The target was a DUF4136 domain-containing protein from a BD1-7 clade bacterium.

Target sequence: MKKSYQLSLAGLLLMVVTACTSYVDLNNTTFYDPGFKPGGTIYVAAANKKEDNSLEFAHYKSKIETFLRQNGYTISENPKVAQSVAVVSYGIDNGRVSSQVRPIYGYVGGGYYDLVYPGYAMPSYTVVGVTSVERTTYKRAVALDIVDGKSLRDGKAKQIYSARAVSSGSCPTINQVMDELLTGMFSNFPGKSGETKFIQVEGKIDCKTGNNS

Starting binder sequence: QTFKELFEEARSLKRYFKKKGKEEAAREAEKIFKALSRAAKGGDDSDDFLVLISASPKLAIMGFAIINQ

Predicted structure:
């Protein structure tokens, strides 16, 4: 009996701690021409030429290439012969500050019981005050456009797939959430053209206490 | 990328396509330029940001078409 209560109380405390799981929430909007079929060879480039040779983009490119392989593509390192070209843009805004009221929790005695039955206390865990905290929320986005490679070489640049993933959360740099944004974007690839789908991905970095990274 | 960089890119692409007689491509570059301009006037930094991210690959694709043709 005594060990059973102690295990139950310890189990409850552990459950409260694990309830702080971080998530990256995104809305992914896709458009593509009728008859779009993933596959063939594909080259991945950054929309921003300054990023195309960066180590940061090399990391994101590698992740995108992994997801593209899982969706039937073969990676080409030569944009002049690739059947498709994927062009990627990404970024994060400067953040938006808001003030939030946060409850202060504490134990209070029995009150009435303390007055009538001294020494008898039944503690209550309740809101005993409030404090004001500032929170900064950042908007993050990834844009991915796939273009028919032959159309590029013909100078016509025919887009065949478009995706836009948009997310808001507490992490101030995009590298902290980019893996989750890409995971979400490709979790429903190619998706339904013209649809915006809400996707939630478990985050690995907790930039602040809360549900949304 | 900044709005300035994308404005300059869109203007450069419009001029190039007009010079080459590709009026449809010039019109598309103009549409992107106008969308960037409207976003900059809107005054909501989050909306400006989304237009910037969305426009960047579209302009890059036009540039790739010039280089690879």

All structures and outcomes described here were computed, not measured.

The first trial put leucine in place of the binder's Glu5 and methionine in place of its Phe64. Glu5, in helix 1, had formed a salt bridge with the target's Lys50, and Phe64, in helix 3, had packed against the target's Leu152. Relative to the starting sequence, which remained the working design, the pair made a poorer predicted binder. Leu5 found no lasting partner, and Met64 lay against the target's Val87 instead. Losing the charge pair was a plausible cause, although the two mutations were not separated.

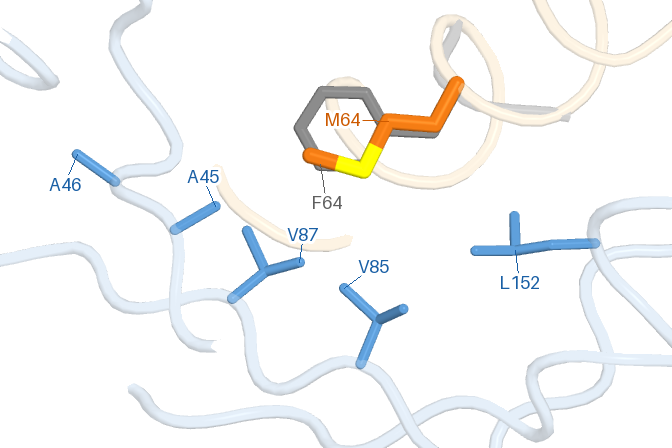
Methionine in place of Phe64 near the target's Val87 and Leu152, with the old side chain gray, the new one orange and target residues blue. In every panel, a dashed line is a polar contact in that particular model; some don't hold up in repeat predictions, and the text doesn't count them.

Next came aspartate in place of Ser46, a helix 3 residue that had hydrogen-bonded to the target's Asp93 and rested on its Lys139. Predicted binding strength seemed level with the working design, which was kept. Asp46 formed salt bridges with the target's Arg96 and Lys139 but also sat near its Asp93, so attraction and repulsion may have cancelled.

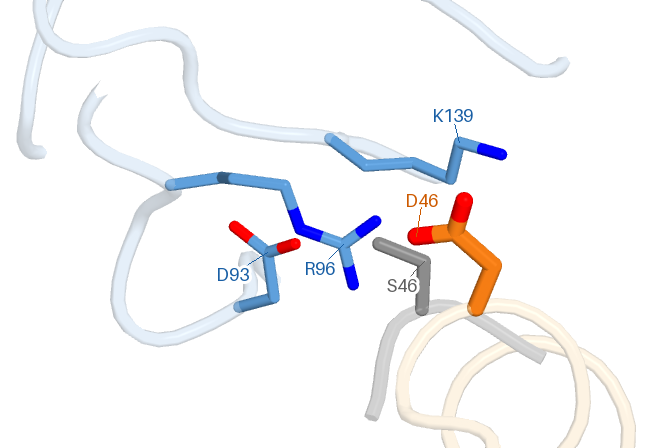
Aspartate in place of Ser46, with the target's Asp93, Arg96 and Lys139.

Leucine was then tried in place of Asn68, which had only grazed the target's Lys80, Leu152 and Arg153 from the end of helix 3. The mutation was predicted to make a tighter binder and entered the working design. Leu68 packed against the target's Pro79, Leu152 and Arg153. These residues offer hydrocarbon surface, including the stem of the arginine, which probably suited leucine better than a polar amide.

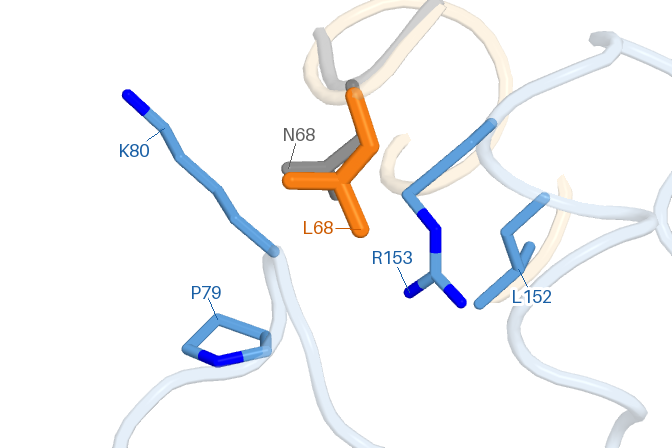
Leucine in place of Asn68, with the target's Pro79, Lys80, Leu152 and Arg153.

The fourth trial put phenylalanine in place of Glu5, the salt-bridge partner of the target's Lys50. Relative to the working design, this gave a poorer predicted binder and was dropped. Phe5 made no sustained contact, and the binder's Lys58 lost a hydrogen bond to the target's Gln159. As with leucine earlier, a hydrophobic side chain apparently gave up the charge pair and found nothing in return.

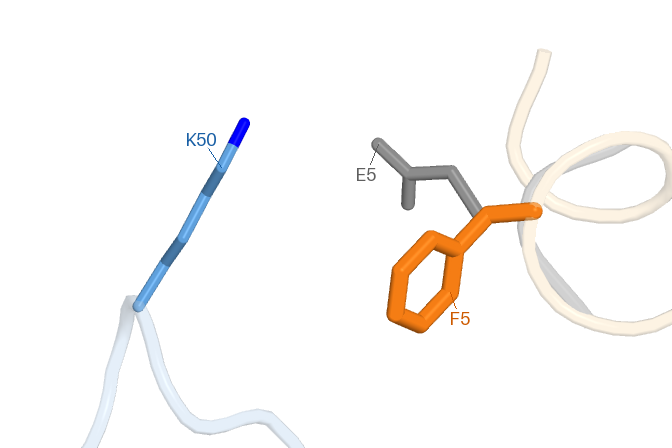
Phenylalanine in place of Glu5, with the target's Lys50.

Alanine in place of Pro57 altered the middle of helix 3, where the proline had packed against the target's Ala47, Val87, Ser89 and Asp145. Predicted binding strength rose above that of the working design, and the mutation was carried forward. The contacts did not explain the gain: Ala57 only brushed the target, and hydrogen bonds from the binder's Ser54 backbone and Lys58 disappeared. Proline disrupts helical hydrogen bonding, so alanine may have allowed a more regular helix while taking up little room.

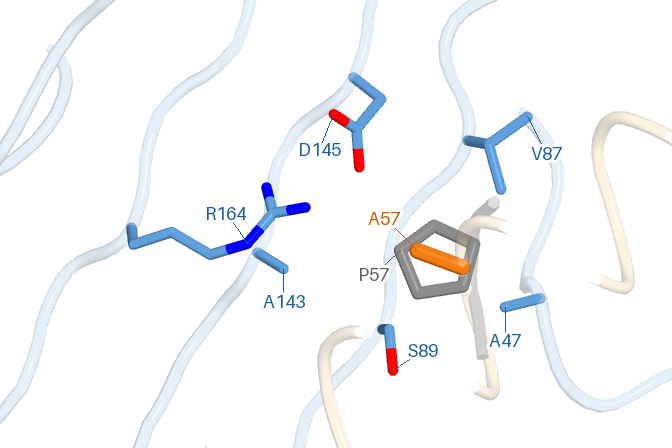
Alanine in place of Pro57, with the target's Ala47, Val87, Ser89 and Asp145.

The sixth trial combined arginine in place of Lys22 with methionine in place of Ser46. Lys22, in a loop, had scarcely reached the target's Gly155, while Ser46 had rested on its Lys139. Together they were predicted to tighten binding, and both joined the working design. Arg22 hydrogen-bonded to the backbone of Gly155, and Met46 packed against both Lys139 and the target's Val166. The binder's Asp44 also gained a backbone hydrogen bond to Lys139, while its Leu50 and Ile53 reached the target's Arg164 and Gly91, respectively. Either the new polar anchor or the broader nonpolar packing could have been responsible.

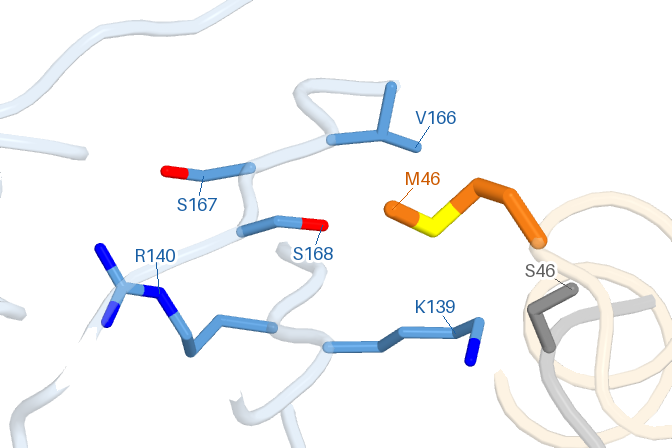
Methionine in place of Ser46, with the target's Lys139 and Val166.

Valine was tried in place of Ala65, which had lain against the target's Gly155 from late in helix 3. Relative to the working design, the variant was an equivalent binder in the prediction and was not adopted. Val65 touched the same glycine, suggesting that the extra methyl groups found little more to cover on this target loop.

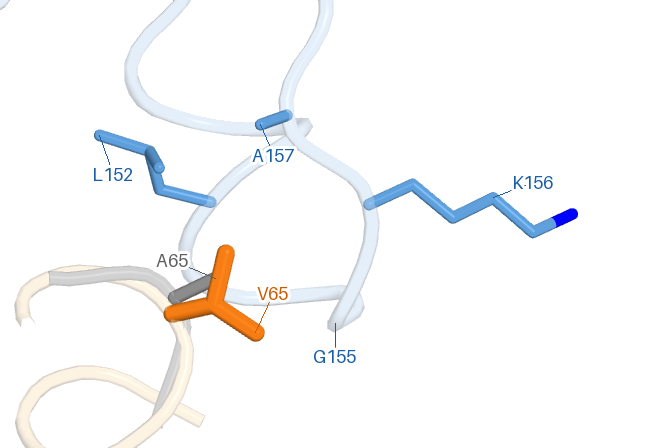
Valine in place of Ala65, with the target's Leu152, Gly155, Lys156 and Ala157.

The eighth trial paired glutamine in place of Ile53 with methionine in place of Phe64. Ile53 had covered the target's Ser89, Tyr90, Gly91 and Ala141 and made a backbone hydrogen bond with Ser89. Phe64 by then packed against the target's Tyr43, Ala45, Val87 and Leu152. Predicted binding strength fell far below that of the working design, and the pair was discarded. Gln53 kept only Tyr90 and Met64 only Val87, and the contacts gained by the binder's Asp44, Met46 and Leu50 in the sixth trial vanished. Thinner packing on two separate patches probably unsettled the helix, though neither mutation could be blamed alone.

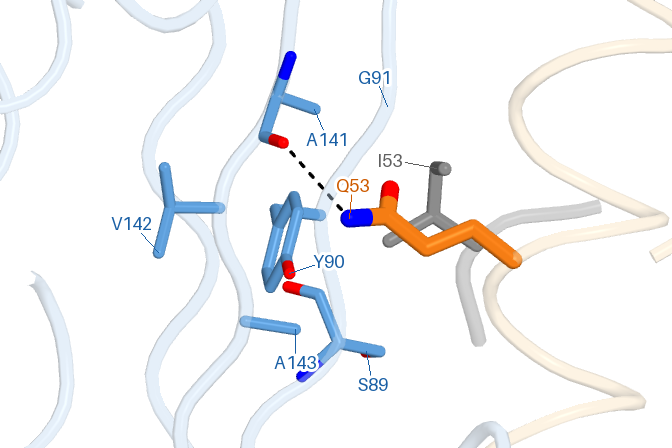
Glutamine in place of Ile53, with the target's Ser89, Tyr90, Gly91 and Ala141.

Lysine in place of Gln69 changed the binder's C-terminal residue, which had rested on the target's Asp154 and Gly155. Binding was predicted to be neither tighter nor looser, and glutamine stayed. Lys69 touched the same residues without forming a salt bridge to Asp154, perhaps because a chain end is too mobile to hold one.

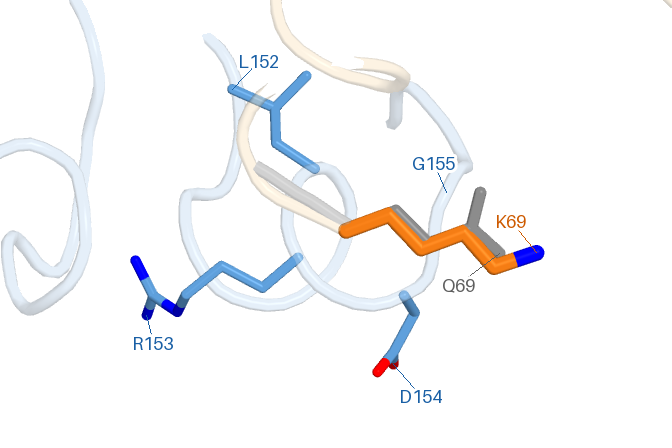
Lysine in place of Gln69, with the target's Asp154 and Gly155.

The tenth trial put glutamate in place of Ala57, which had lightly touched the target's Ala47, Val87, Ser89, Asp145 and Arg164. Relative to the working design, this made a poorer predicted binder and was set aside. Glu57 packed more extensively and hydrogen-bonded to the target's Ser89 and the backbone of Asp145, but its charge lay near that aspartate's own. The binder's Ile53 also lost its backbone hydrogen bond to Ser89. Crowding and repulsion probably outweighed the added contacts.

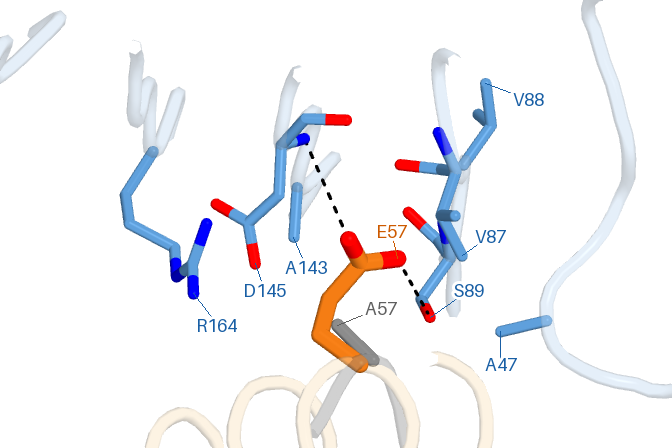
Glutamate in place of Ala57, with the target's Val87, Ser89, Ala143 and Asp145.

Serine was then tried in place of Ala65, the neighbor of the target's Gly155. Computed binding strength seemed on a par with the working design, so alanine remained. Ser65 kept the glycine contact, while the binder's Phe64 slipped off the target's Tyr43. Taken with the valine variant, this suggested that the position tolerated small side chains, polar or not.

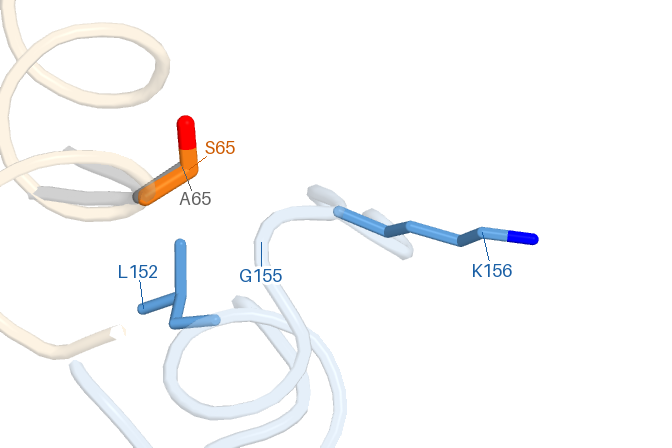
Serine in place of Ala65, with the target's Leu152, Gly155 and Lys156.

Valine in place of Ile53 shortened the side chain that had covered the target's Ser89, Tyr90, Gly91 and Ala141. The prediction made the binder neither tighter nor looser, and isoleucine was retained. Val53 lost Gly91 but preserved the other packing and the backbone hydrogen bond to Ser89. A branched, nonpolar side chain thus seemed sufficient on these target strands, where glutamine had lost most of the contact.

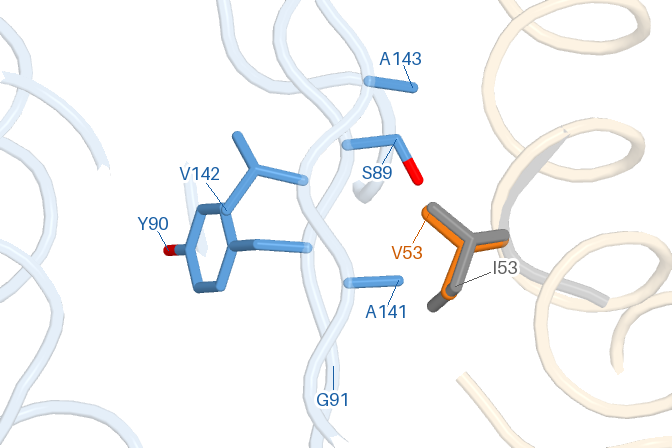
Valine in place of Ile53, with the target's Ser89, Tyr90, Gly91 and Ala141.

The thirteenth trial combined tryptophan in place of Phe49 with alanine in place of Phe64, both in helix 3. Phe49 had spanned the target's Gly91 to Asp93 and Lys139 to Ala141, and Phe64 had covered its Tyr43, Ala45, Val87 and Leu152. Relative to the working design, the result was a poorer predicted binder and was not kept. Trp49 hydrogen-bonded to the backbone of Gly91 but left the stretch from Lys139 to Ala141, while Ala64 merely grazed Leu152. Lost packing at either site could have accounted for the decline.

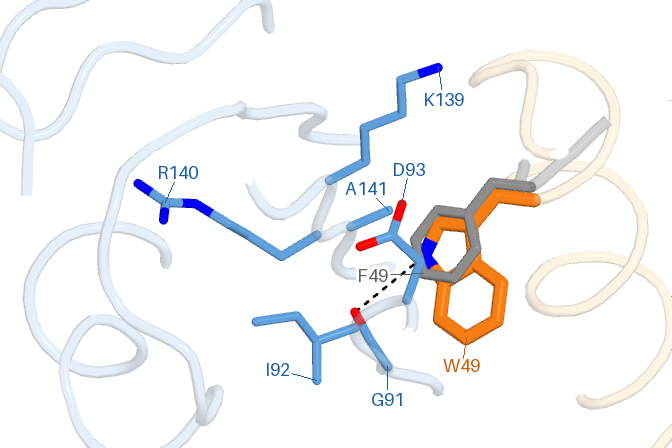
Tryptophan in place of Phe49, with the target's Gly91 to Asp93 and Lys139 to Ala141.

Glutamate in place of Asp44 was tested together with alanine in place of Leu68. Asp44, in a loop, had made a backbone hydrogen bond with the target's Lys139, and Leu68 had packed against its Pro79, Lys80, Leu152 and Arg153. Predicted binding strength was lower than for the working design, which stood unchanged. Glu44 preserved the hydrogen bond, whereas Ala68 no longer reached Pro79 or Lys80. The shortened side chain was the likelier cause, given leucine's earlier benefit, but it was not tested alone.

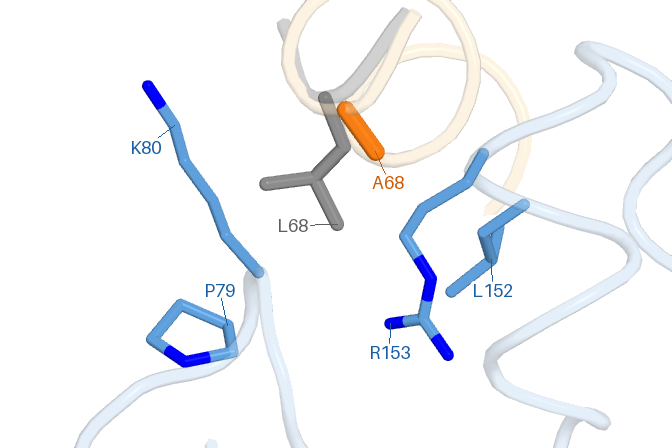
Alanine in place of Leu68, with the target's Pro79, Lys80, Leu152 and Arg153.

The fifteenth trial put valine in place of Ser56, a helix 3 residue in only faint contact with the target's Ala47, Asn48 and Ser89. The mutation was predicted to make a much looser binder and was rejected. Val56 itself hardly touched the target, but the binder's Gln1, Glu5 and Arg22 lost their holds on the target's Asn48, Lys50 and Gly155, respectively. Local contacts did not explain so large an effect. The branched side chain may have disturbed the helix or shifted how the whole binder sat.

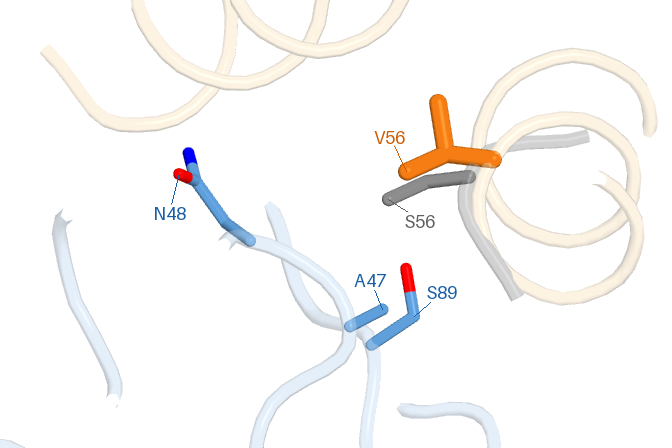
Valine in place of Ser56, with the target's Ala47, Asn48 and Ser89.

Glutamine in place of Arg22 was combined with isoleucine in place of Ala57. Arg22 had hydrogen-bonded to the backbone of the target's Gly155, and Ala57 had sat lightly over the area around its Ser89 and Asp145. Relative to the working design, the pair gave a poorer predicted binder, and neither was taken up. Gln22 had no stable contact. Ile57 packed against the target's Ser89, Ala143 and Asp145, but the binder's Ile53 lost its backbone hydrogen bond, as it had with Glu57. Both the missing loop anchor and bulk at position 57 may have contributed.

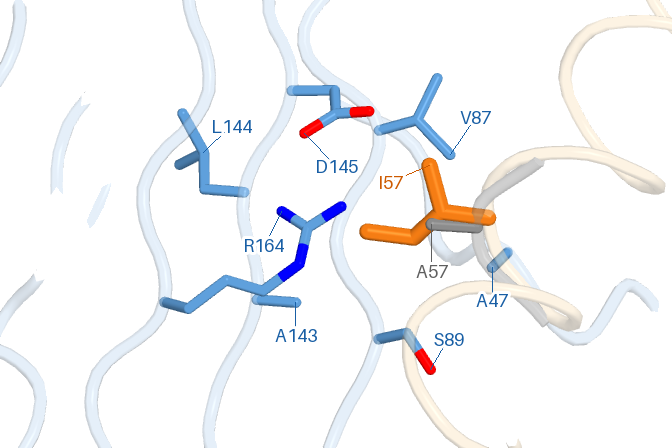
Isoleucine in place of Ala57, with the target's Ser89, Ala143 and Asp145.

Leucine was tried in place of Phe64, whose ring had covered the target's Tyr43, Ala45, Val87 and Leu152. Predicted binding strength seemed level with the working design, and phenylalanine stayed. Leu64 only skimmed the target's Val85, Val87 and Leu152, so the contacts did not explain the tie. The ring was apparently dispensable, which cautioned against blaming position 64 for the earlier paired losses.

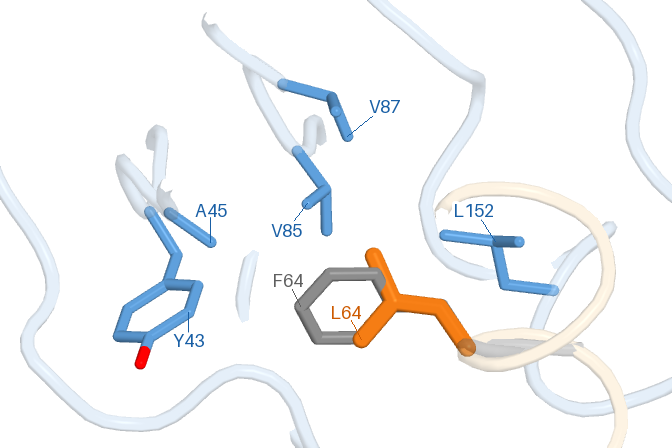
Leucine in place of Phe64, with the target's Tyr43, Ala45, Val85, Val87 and Leu152.

The eighteenth trial combined lysine in place of Arg22 with leucine in place of Ile61. Arg22 had bonded to the backbone of the target's Gly155, and Ile61, in helix 3, had packed against its Val87, Asp145 and Val147. The pair was predicted to loosen binding and was not adopted. Lys22 made no durable contact, and Leu61 kept the valines but lost Asp145. Arginine's longer reach, isoleucine's shape or both may have mattered.

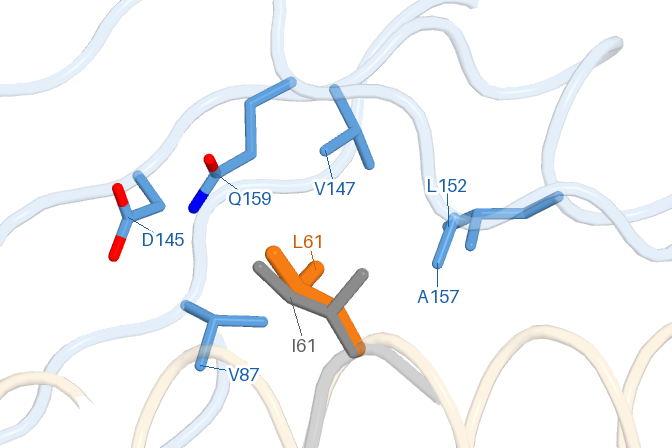
Leucine in place of Ile61, with the target's Val87, Asp145 and Val147.

The best design overall was the one reached in the sixth trial, carrying Arg22, Met46, Ala57 and Leu68. Its interface was modelled with confidence, and it was predicted to bind far better than the starting design.

Final binder sequence: QTFKELFEEARSLKRYFKKKGREEAAREAEKIFKALSRAAKGGDDMDDFLVLISASAKLAIMGFAIILQ

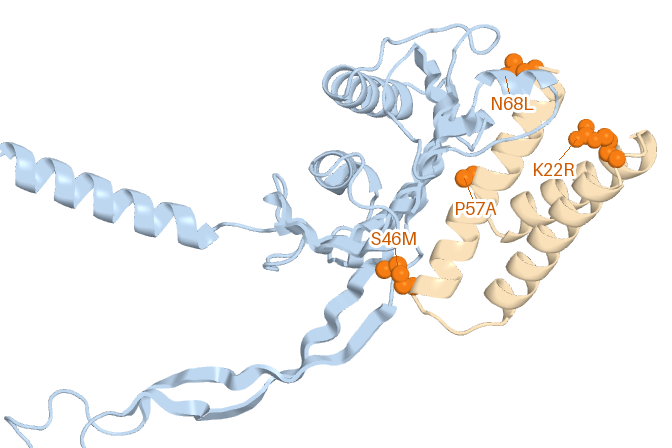
The whole final complex, with the target pale blue, the binder pale orange and side chains that differ from the start as orange spheres.

The predictions favored a binder that laid helix 3 across the target's strands with a row of nonpolar side chains. Met46 covered the target's Lys139 and Val166, Phe49 bridged the stretches around its Gly91 and Ala141, and isoleucine or valine at position 53 sat over its Ser89 and Tyr90. Farther along, Ile61 met the target's Val87 and Val147, phenylalanine or leucine served at position 64, and Leu68 filled the patch between the target's Pro79 and Leu152. Outside that helix, the favored polar anchors were Glu5, paired with the target's Lys50, and Arg22, bonded to the backbone of its Gly155. Support for Arg22, Met46, Phe49 and Ile61 came only from paired mutations.

In the middle of helix 3, the predictions favored small side chains, serine at position 56 and alanine at 57, while positions 65 and 69 tolerated the changes tried. They argued against valine at 56, against proline, added bulk or negative charge at 57 beside the target's Asp145, and against a hydrophobic residue at 5. Glutamine at 53 and alanine at 68 were also suspect, though each appeared only with another mutation.